Substitutions in an antibody Fv modelled against a clostridial flagellar protein

The target was a flagellar protein from an unclassified Clostridium, possibly a single domain of it: MNFKKCLRCGCFFSSIDDICPNCAPKDNFEMSKLKNFLTNQVEDASVADISKGTGIDESNINRFMNNKDFIKAVKKEKNNIDINL

The starting Fv, numbered sequentially along each chain, was: VH: EVQLQESGPSLVKPSQTLSLTCSVTGDSVTSGYWSWIRKFPGNKLEYMGYINRDGDTYYHPSLKSRISITRDTSKNQYYLQLNSVTTEDTATYYCARSSRGYWGQGTSVTVSS VL: DIVLTQSPATLSVTPGDSVSLSCRASQSISTFLHWYQQKSHESPRLLIKYASILESGIPSRFSGSGSGTDFTLSINSVETEDFGMYFCQQSYRRPATFGGGTKLEIK

Modelled complex:
């Protein structure tokens, strides 16, 4: 068994996952919200703008954008992702 | 400083094709979303569509059958083509990078016999 | 399409008055609402992005609030340069749509 520090709350838990069970529902909700924004994007937006418009912390947006499964799901619905840094 | 400038005819006959050019300076037309927006008499604004950094386009559903947005990266320009115009297409046409607050000055187009 | 309804259609005020302009969305758009000012013979000018974030260079007398379906643009102590048209625009779902506008005019 591997002990991990939750990337969202910092609590230690036993799993191969990076997000603890208490944080997982909020994390999933925020990923769904970000996916909806990215697949329906009207114009490019910075991480700061996305954070203000979605209510998702920039650190979590950056973490989601580095998650290969998340990006794959977004690209399946859209040919590219336009975030202007 | 990013600047956009529309150019094209001010008068087009019904059933013809309206063609407009947006000339961009200060940024590349491949750097983001570049859009066309028009303002009708009576102050109603319509978002017509965009071309994004990969050259993918999106068009307003009501225009999809007759609109085309293209670009020429070597000239740093992007274009609007609207086929089969009617008098209802009379409007001021803007090119825009509206997420950054950059708009052209607008060009008035009248569709009339 | 998401319909944005602006009210009132015309607002007549004296410089120095404080005013509020309304924009209502036909479905929730979270905070993906932006406010533009357009004066005669000028291009639209971005004032407020994402419901409440003041664009750089815009006077602090402008502010925005709201989320979901109800949004407000407020101007504290209207100045003569503020008269013109005001539009809201949503960027939540394609196609982007604009409100019908509010004309702010001198009484």
């Amino acid at each position: 068994m591997n002990f991990k520090k939750c990337l969202r709350c910092g609590c230690f838990f036993s799993s191969i996952d990076d997000i603890c069970p208490n944080c997982a529902p909020k994390d999933n909700f925020e990923m769904s919200k970000l996916k909806n924004f990215l697949t329906n994007q009207v114009e490019d937006a910075s991480v700061a703008d996305i954070s203000k418009g979605t209510g998702i912390d920039e650190s979590n947006i950056n973490r989601f954008m580095n998650n290969k499964d998340f990006i794959k799901a977004v690209k399946k619905e859209k040919n590219n992702i336009d975030i202007n840094l | 400083e990013v600047q956009l400038q529309e150019s094209g005819p001010s008068l087009v006959k019904p059933s013809q094709t309206l063609s407009l050019t947006c000339s961009v300076t200060g940024d590349s037309v491949t750097s983001g979303y570049w859009s066309w927006i028009r303002k009708f008499p009576g102050n109603k604004l319509e978002y017509m569509g965009y071309i994004n950094r990969d050259g993918d386009t999106y068009y307003h559903p009501s225009l999809k059958s007759r609109i085309s947005i293209t670009r020429d990266t070597s000239k740093n320009q992007y274009y609007l083509q609207l086929n089969s115009v009617t008098t209802e297409d009379t409007a001021t046409y803007y090119c825009a990078r509206s997420s950054r607050g950059y708009w052209g000055q607008g060009t008035s187009v009248t569709v009339s016999s | 399409d998401i319909v944005l309804t602006q009210s009132p259609a015309t607002l007549s005020v004296t410089p120095g008055d404080s005013v509020s302009l309304s924009c209502r969305a036909s479905q929730s758009i979270s905070t993906f609402l932006h406010w533009y000012q357009q004066k005669s013979h000028e291009s639209p000018r971005l004032l407020i992005k994402y419901a409440s974030i003041l664009e750089s260079g815009i006077p602090s007398r402008f502010s925005g609030s709201g989320s979901g379906t109800d949004f407000t643009l407020s101007i504290n102590s209207v100045e003569t340069e503020d008269f013109g048209m005001y539009f809201c625009q949503q960027s939540y779902r394609r196609p982007a749509t604009f409100g019908g506008g509010t004309k702010l005019e001198i009484k």

All structures and effects on binding were computed, and none was measured.

The first step combined heavy-chain Ser35Lys with light-chain Tyr50Phe + Arg93Gln. Ser35 had no stable target contact, Tyr50 lay against target Asp49, and Arg93 grazed target Asn40 and Val42. Judged against the parent sequence, the variant's predicted hold was neither firmer nor looser. Lys35 formed a salt bridge with target Glu43, Phe50 and Gln93 kept their predecessors' contacts, and light-chain Ala96 lost touch with target Val42. The added charge pair brought no net benefit, and the parent sequence was retained.

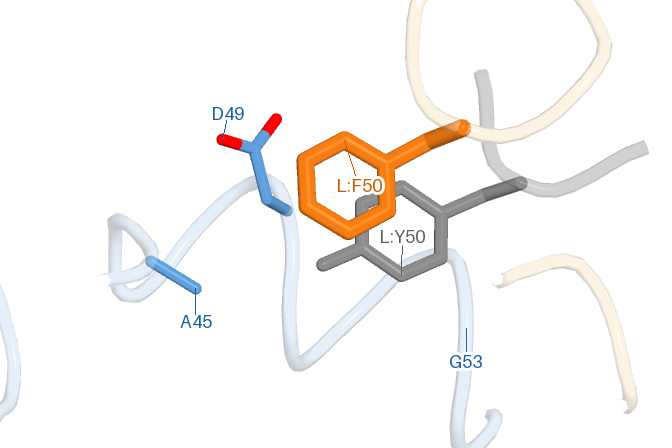
Light-chain Tyr50Phe near target Ala45, Asp49 and Gly53, with the old side chain in gray, the new one in orange and target residues in blue. In every panel, a dashed line is a polar contact in that particular model; the text goes by what most predictions agree on, which may be fewer bonds.

Light-chain Arg93Lys was then made alone, at the CDR-L3 position that skimmed target Asn40 and Val42. The prediction was no gain and no loss. Lys93 settled against Asn40, but exchanging one long cation for another apparently mattered little, and it was not adopted.

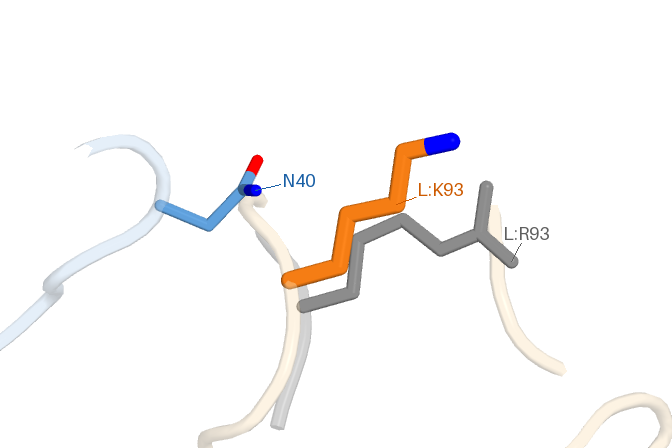
Light-chain Arg93Lys beside target Asn40.

Heavy-chain Arg97Lys replaced a CDR-H3 residue that formed a salt bridge with target Asp44. Carrying it, the binder was unchanged in predicted binding. Lys97 made no lasting contact, and heavy-chain Tyr33 lost its hydrogen bond to target Lys78. Both interactions therefore seemed dispensable, although Arg97 stayed in the parent sequence.

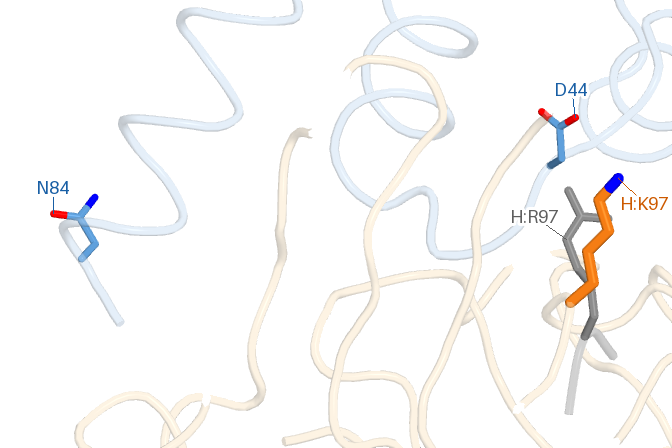
Heavy-chain Arg97Lys with target Asp44 and Asn84.

Light-chain Arg93Ser removed the charge and most of the side chain that brushed target Asn40 and Val42. Against the parent sequence, it was predicted to leave binding unaltered. Ser93 made only marginal contact with Asn40, suggesting that neither length nor charge was needed here. Arg93 was kept.

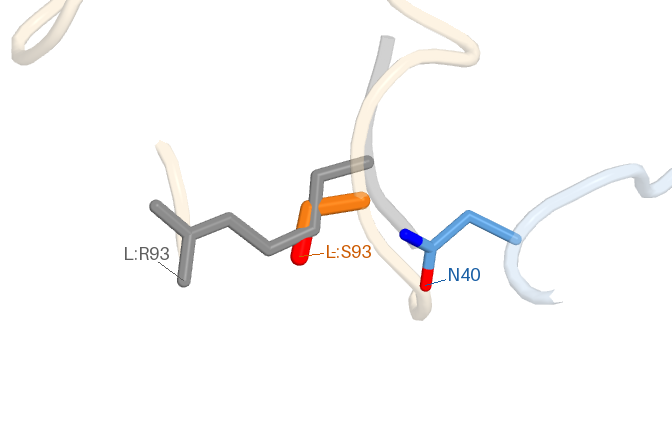
Light-chain Arg93Ser beside target Asn40.

The next step paired heavy-chain Ser98Lys with light-chain Ile53Phe. Ser98 was hydrogen-bonded to target Glu43, and Ile53 rested on target Lys52. The variant's predicted engagement remained steady. Lys98 formed a salt bridge with Glu43 and Phe53 stayed on Lys52. Meanwhile, target Lys78 lost its bond to heavy-chain Tyr33 and lay near the like charge of light-chain Arg94, which may have offset any benefit. Neither substitution was carried forward.

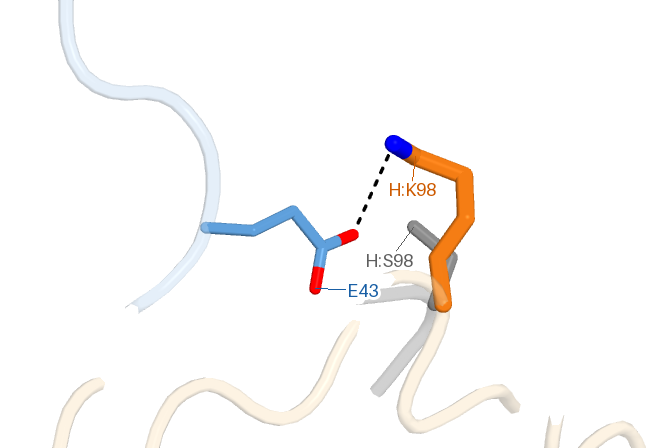
Heavy-chain Ser98Lys beside target Glu43.

Light-chain Ile53Val shortened the CDR-L2 side chain lying on target Lys52. After it, the binder was expected to bind as before. Val53 preserved the contact, and heavy-chain Tyr50 gained a hydrogen bond to the backbone of target Gln41. A smaller nonpolar group appeared sufficient against the lysine's hydrocarbon stem, and the parent sequence stood.

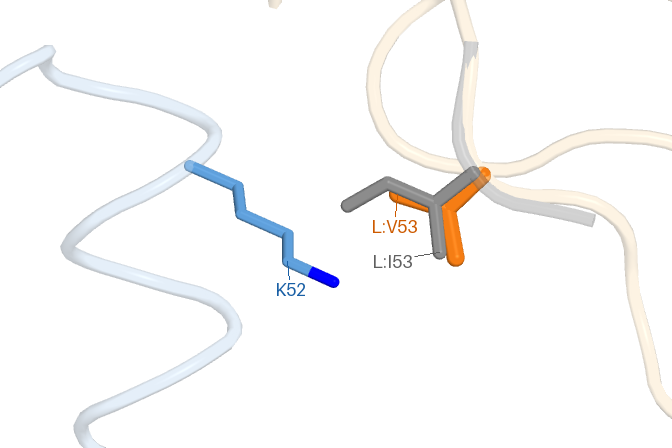
Light-chain Ile53Val beside target Lys52.

Light-chain Ser30Leu replaced a CDR-L1 serine that was hydrogen-bonded to the backbone of target Gly53. Relative to the parent sequence, the modelled hold was much firmer. Leu30 gave up that bond and lay against target Lys33. Heavy-chain Tyr33, Tyr50 and Ser99 also gained hydrogen bonds to target Asp44, Gln41 and Glu43, respectively. Covering the nonpolar part of Lys33 was probably worth more than the serine's bond, and may have seated the whole Fv better. This variant became the parent sequence.

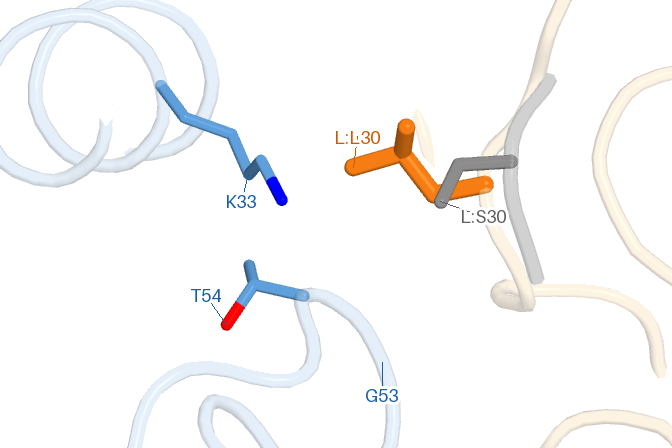
Light-chain Ser30Leu with target Lys33, Gly53 and Thr54.

Heavy-chain Tyr33Asn + Ser99Gln was combined with light-chain Tyr50Ser. Tyr33 spanned target Val42, Glu43, Asp44 and Asp82, Ser99 was hydrogen-bonded to Glu43, and Tyr50 covered target Asp49, Lys52 and Gly53. The variant was predicted to bind far worse and was dropped. It could not be placed reliably on the target, so no new contacts could be assigned. Replacing broad aromatic rings with small polar groups plausibly removed too much contact surface, but the individual effects were not separated.

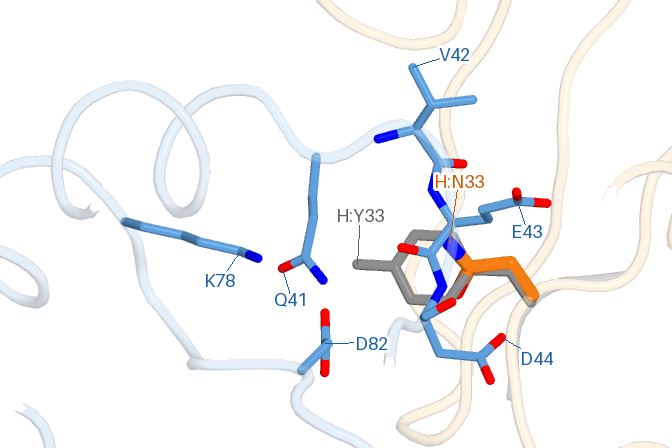
Heavy-chain Tyr33Asn, overlaid on the parent pose, with target Gln41 to Asp44, Lys78 and Asp82.

Heavy-chain Tyr33Phe removed only the hydroxyl from this CDR-H1 residue, which covered target Val42 to Asp44 and was hydrogen-bonded to Asp82. Carrying it, the binder showed no change in predicted binding. Phe33 lost the bond to Asp82 but kept the ring contacts and the backbone hydrogen bond to Asp44, and also reached target Gln41. The ring thus seemed to matter more than the hydroxyl. Tyr33 remained in the parent sequence.

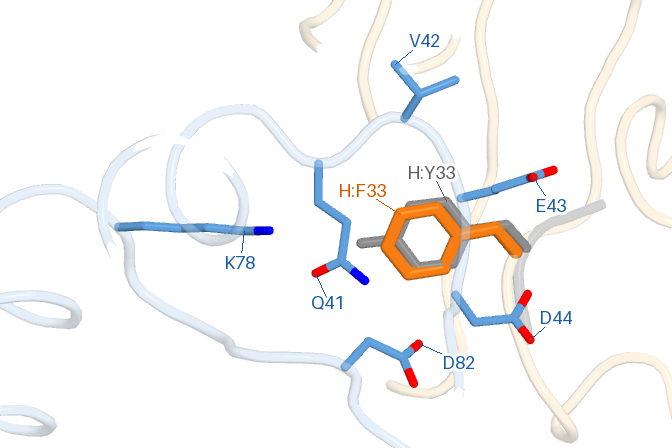
Heavy-chain Tyr33Phe with target Gln41 to Asp44, Lys78 and Asp82.

Light-chain Ile53Leu + Arg94Gly followed. Ile53 contacted target Lys52, while Arg94 lay along target Asn40 and shared a backbone-to-backbone hydrogen bond with it. The pair was predicted to make a far poorer binder than the parent sequence and was discarded. Leu53 still met Lys52, but Gly94 scarcely reached target Asn40 and Val42, and light-chain Ala96 lost Val42. Since position 53 had tolerated other nonpolar residues, glycine was the likelier cause, perhaps by removing contact and loosening CDR-L3.

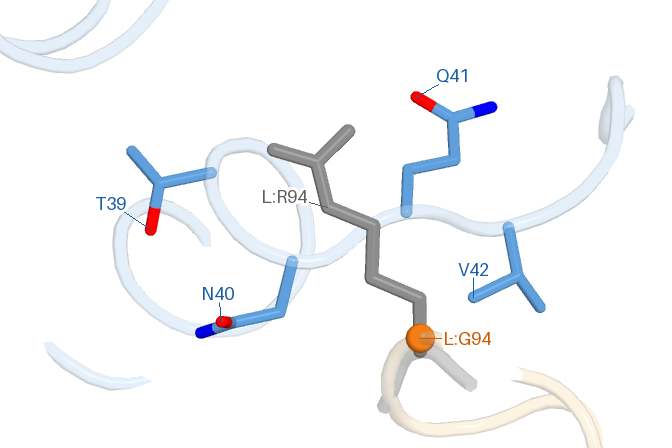
Light-chain Arg94Gly with target Thr39, Asn40, Gln41 and Val42.

Light-chain Arg93Asn + Ala96Gln altered the same loop. In the current parent sequence, Arg93 touched target Asn40 and was hydrogen-bonded to Asn36, while Ala96 contacted target Val42. The variant's predicted engagement weakened, and it was set aside. Asn93 kept only the Asn40 contact. Gln96 bonded to the Val42 backbone, but light-chain Arg94 lost its backbone bond to Asn40. Given the earlier tolerance at position 93, a larger polar residue beside Val42 may have disturbed the loop, though it was not tested alone.

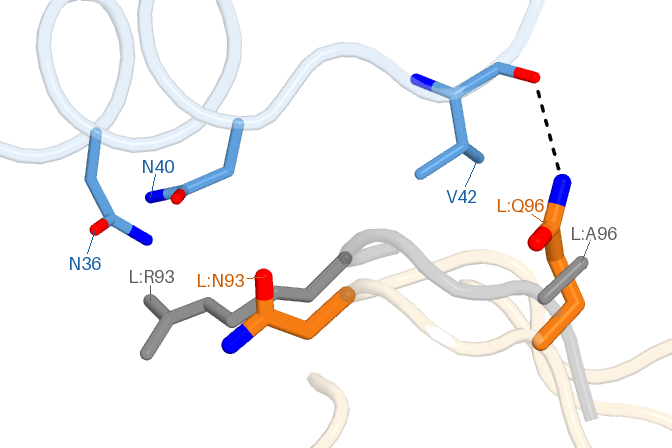
Light-chain Arg93Asn + Ala96Gln with target Asn36, Asn40 and Val42.

Light-chain Phe32His + Tyr50Glu replaced the rings that met target Phe37, Gly53 and Thr54 (Phe32) and target Asp49, Lys52 and Gly53 (Tyr50). After these substitutions, the binder was expected to bind much more loosely, and they were rejected. No dependable arrangement of the complex emerged. Histidine is a more polar partner for Phe37, and glutamate would bring negative charge close to Asp49, so either could have contributed.

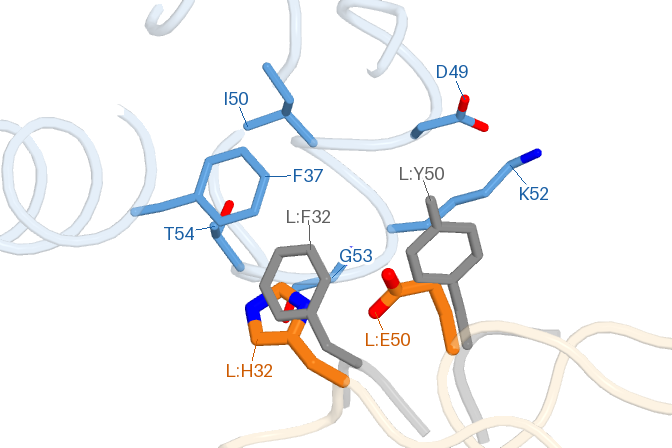
Light-chain Phe32His + Tyr50Glu, overlaid on the parent pose, with target Phe37, Asp49, Ile50 and Lys52 to Thr54.

Heavy-chain Asn52His enlarged a CDR-H2 residue that only just reached target Asp82. Judged against the parent sequence, the computed hold was about the same. His52 contacted target Asn80 and Asp82, and heavy-chain Tyr47 and Tyr58 met target Val42. However, hydrogen bonds from heavy-chain Tyr50 and light-chain Arg94 to the target backbone were lost. The gains and losses apparently balanced, and Asn52 was retained.

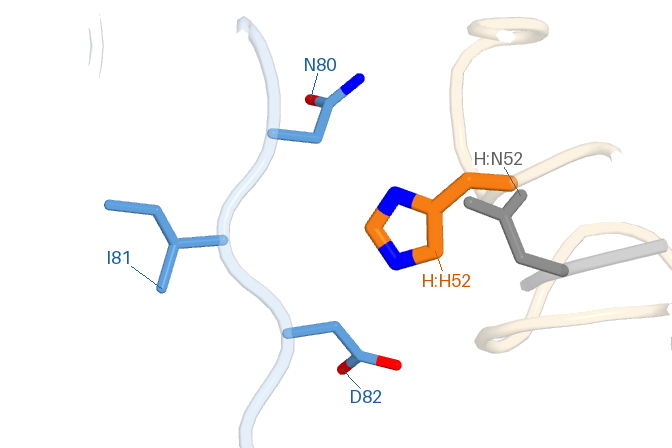
Heavy-chain Asn52His with target Asn80, Ile81 and Asp82.

Heavy-chain Tyr33Trp was paired with light-chain Tyr50Leu. The first tyrosine covered target Val42 to Asp44 and Asp82, and the second lay across target Asp49, Lys52 and Gly53. The variant was predicted to bind better and became the parent sequence. Trp33 extended to Gln41 and was hydrogen-bonded to Asp82, though the backbone bond to Asp44 was lost. Leu50 kept Asp49 and Lys52. Salt bridges appeared from heavy-chain Arg53 to target Asp44 and from light-chain Lys49 to target Asp49. The broader indole may have covered the target loop better, and the smaller leucine may have made room for Lys49, but neither was isolated.

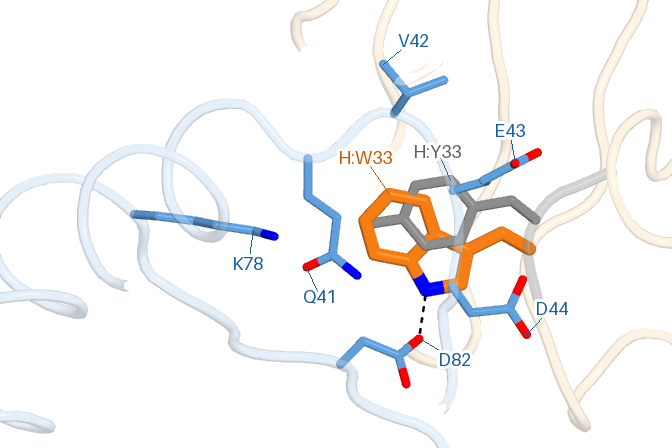
Heavy-chain Tyr33Trp with target Gln41 to Asp44, Lys78 and Asp82.

Heavy-chain Tyr50Ile and light-chain Ala96Ile changed residues that both contacted target Val42, with Tyr50 also hydrogen-bonded to the Gln41 backbone. Carrying them, the binder was severely impaired in predicted binding, and the parent sequence was kept. Ile96 still met Val42, but Ile50 hardly did and lacked the hydrogen bond. Heavy-chain Arg100 also lost a salt bridge with target Asp44. Shape probably mattered more than hydrophobicity here, with branched side chains fitting Val42 less well than a flat ring and a methyl group.

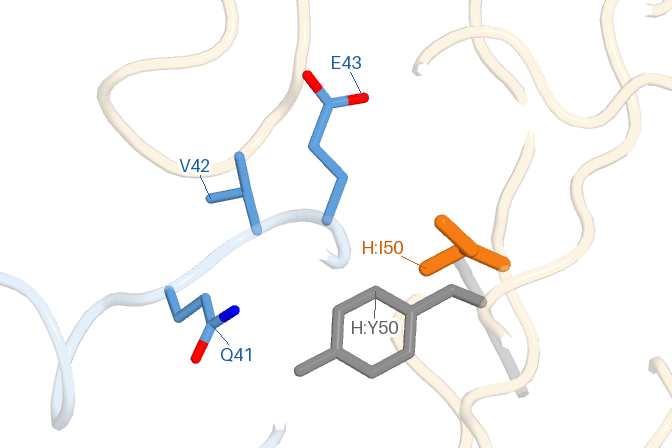
Heavy-chain Tyr50Ile with target Gln41, Val42 and Glu43.

Light-chain Thr31Ser + Ile53Trp + Arg93Lys came next. Thr31 was hydrogen-bonded to the backbone of target Lys52 and Gly53, Ile53 rested on Lys52, and Arg93 touched target Asn40. Together they were predicted to give a better binder, which became the parent sequence. Ser31 lay against Gly53 with a backbone-to-backbone bond, Trp53 reached target Ala48 as well as Lys52, and Lys93 stayed on Asn40. Arg93Lys had been neutral earlier, so wider coverage of the helix by tryptophan or a closer fit of serine seemed more likely explanations, although neither was tested alone.

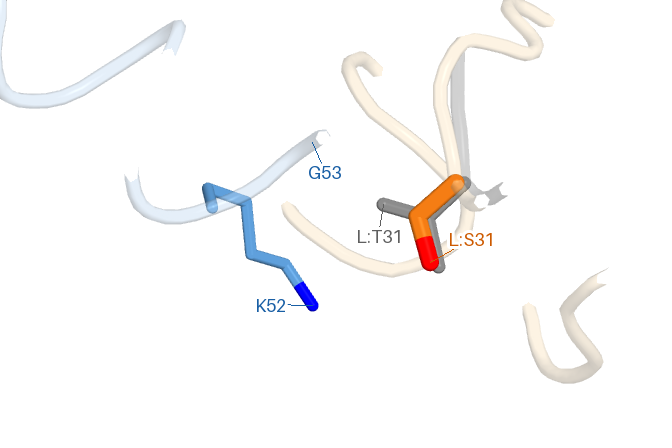
Light-chain Thr31Ser with target Lys52 and Gly53.

Heavy-chain Ser31Leu was combined with light-chain Ser31Met. The heavy-chain serine grazed target Asp44, and the light-chain serine sat against target Gly53, bonded through the backbone. The variant's modelled engagement declined, and it was not kept. The Fv adopted a different pose, with Met31 on target Met65 and Ile71 and Leu31 only brushing target Glu43. Methionine may have been too large for the close approach to Gly53, though the shifted pose left the cause uncertain.

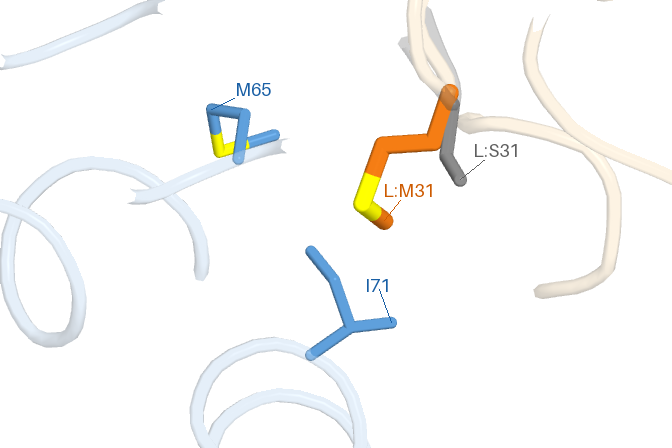
Light-chain Ser31Met with target Met65 and Ile71, with the parent binder overlaid on the new pose.

Light-chain Leu30Arg replaced the leucine that lay against target Lys33 and Thr54. After it, the binder was predicted to bind more loosely, and Leu30 was retained. Arg30 still touched Lys33 but brought a positive charge close to it and lost Thr54. Heavy-chain Arg100 again lost its salt bridge with target Asp44. Together with the earlier serine, this suggested that the site favored uncharged, nonpolar bulk.

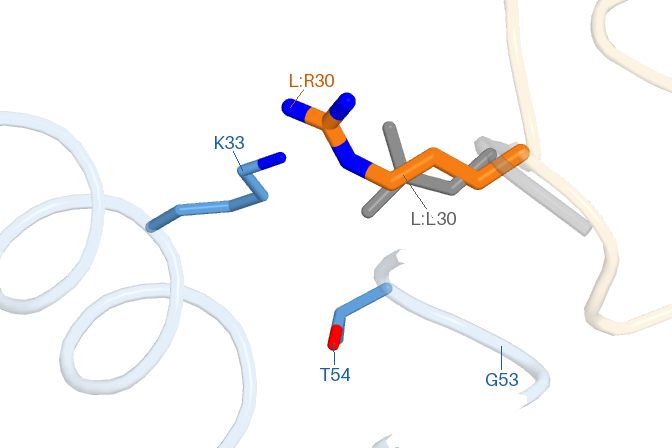
Light-chain Leu30Arg with target Lys33, Gly53 and Thr54.

The best design carried heavy-chain Tyr33Trp and light-chain Ser30Leu + Thr31Ser + Tyr50Leu + Ile53Trp + Arg93Lys. It had a confidently modelled interface and was predicted to bind far better than the starting Fv. Its sequence was: VH: EVQLQESGPSLVKPSQTLSLTCSVTGDSVTSGWWSWIRKFPGNKLEYMGYINRDGDTYYHPSLKSRISITRDTSKNQYYLQLNSVTTEDTATYYCARSSRGYWGQGTSVTVSS VL: DIVLTQSPATLSVTPGDSVSLSCRASQSILSFLHWYQQKSHESPRLLIKLASWLESGIPSRFSGSGSGTDFTLSINSVETEDFGMYFCQQSYKRPATFGGGTKLEIK

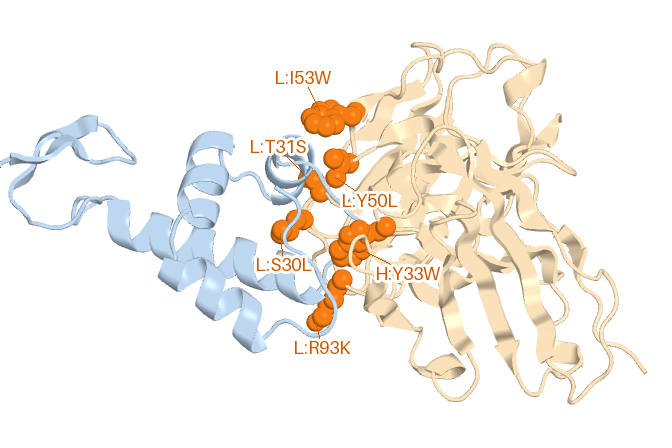
The final complex, with the target in pale blue, the binder in pale orange and side chains differing from the start as orange spheres.

Along the target helices, the predictions favored nonpolar light-chain side chains. The clearest case was Leu30 against target Lys33 and Thr54, the only substitution to give a predicted gain alone. The best design also kept light-chain Phe32 on target Phe37, placed a small residue at position 31 beside Gly53, and covered Ala48, Asp49 and Lys52 with Leu50 and Trp53. On the target loop from Gln41 to Asp44, the predictions favored a large aromatic at heavy-chain 33, with heavy-chain Tyr50 and light-chain Ala96 around Val42 and light-chain Arg94 along Asn40.

Heavy-chain arginines and serines complemented target Glu43, Asp44 and Asp82, but new lysine salt bridges to Glu43 brought no predicted net gain, and light-chain 93 tolerated several polar residues. The predictions disfavored positive charge at light-chain 30. From combined substitutions, and so less certainly, they also disfavored polar replacements at heavy-chain 33 and light-chain 32 and 50, isoleucine at heavy-chain 50, glycine at light-chain 94, and added bulk at light-chain 31 or 96.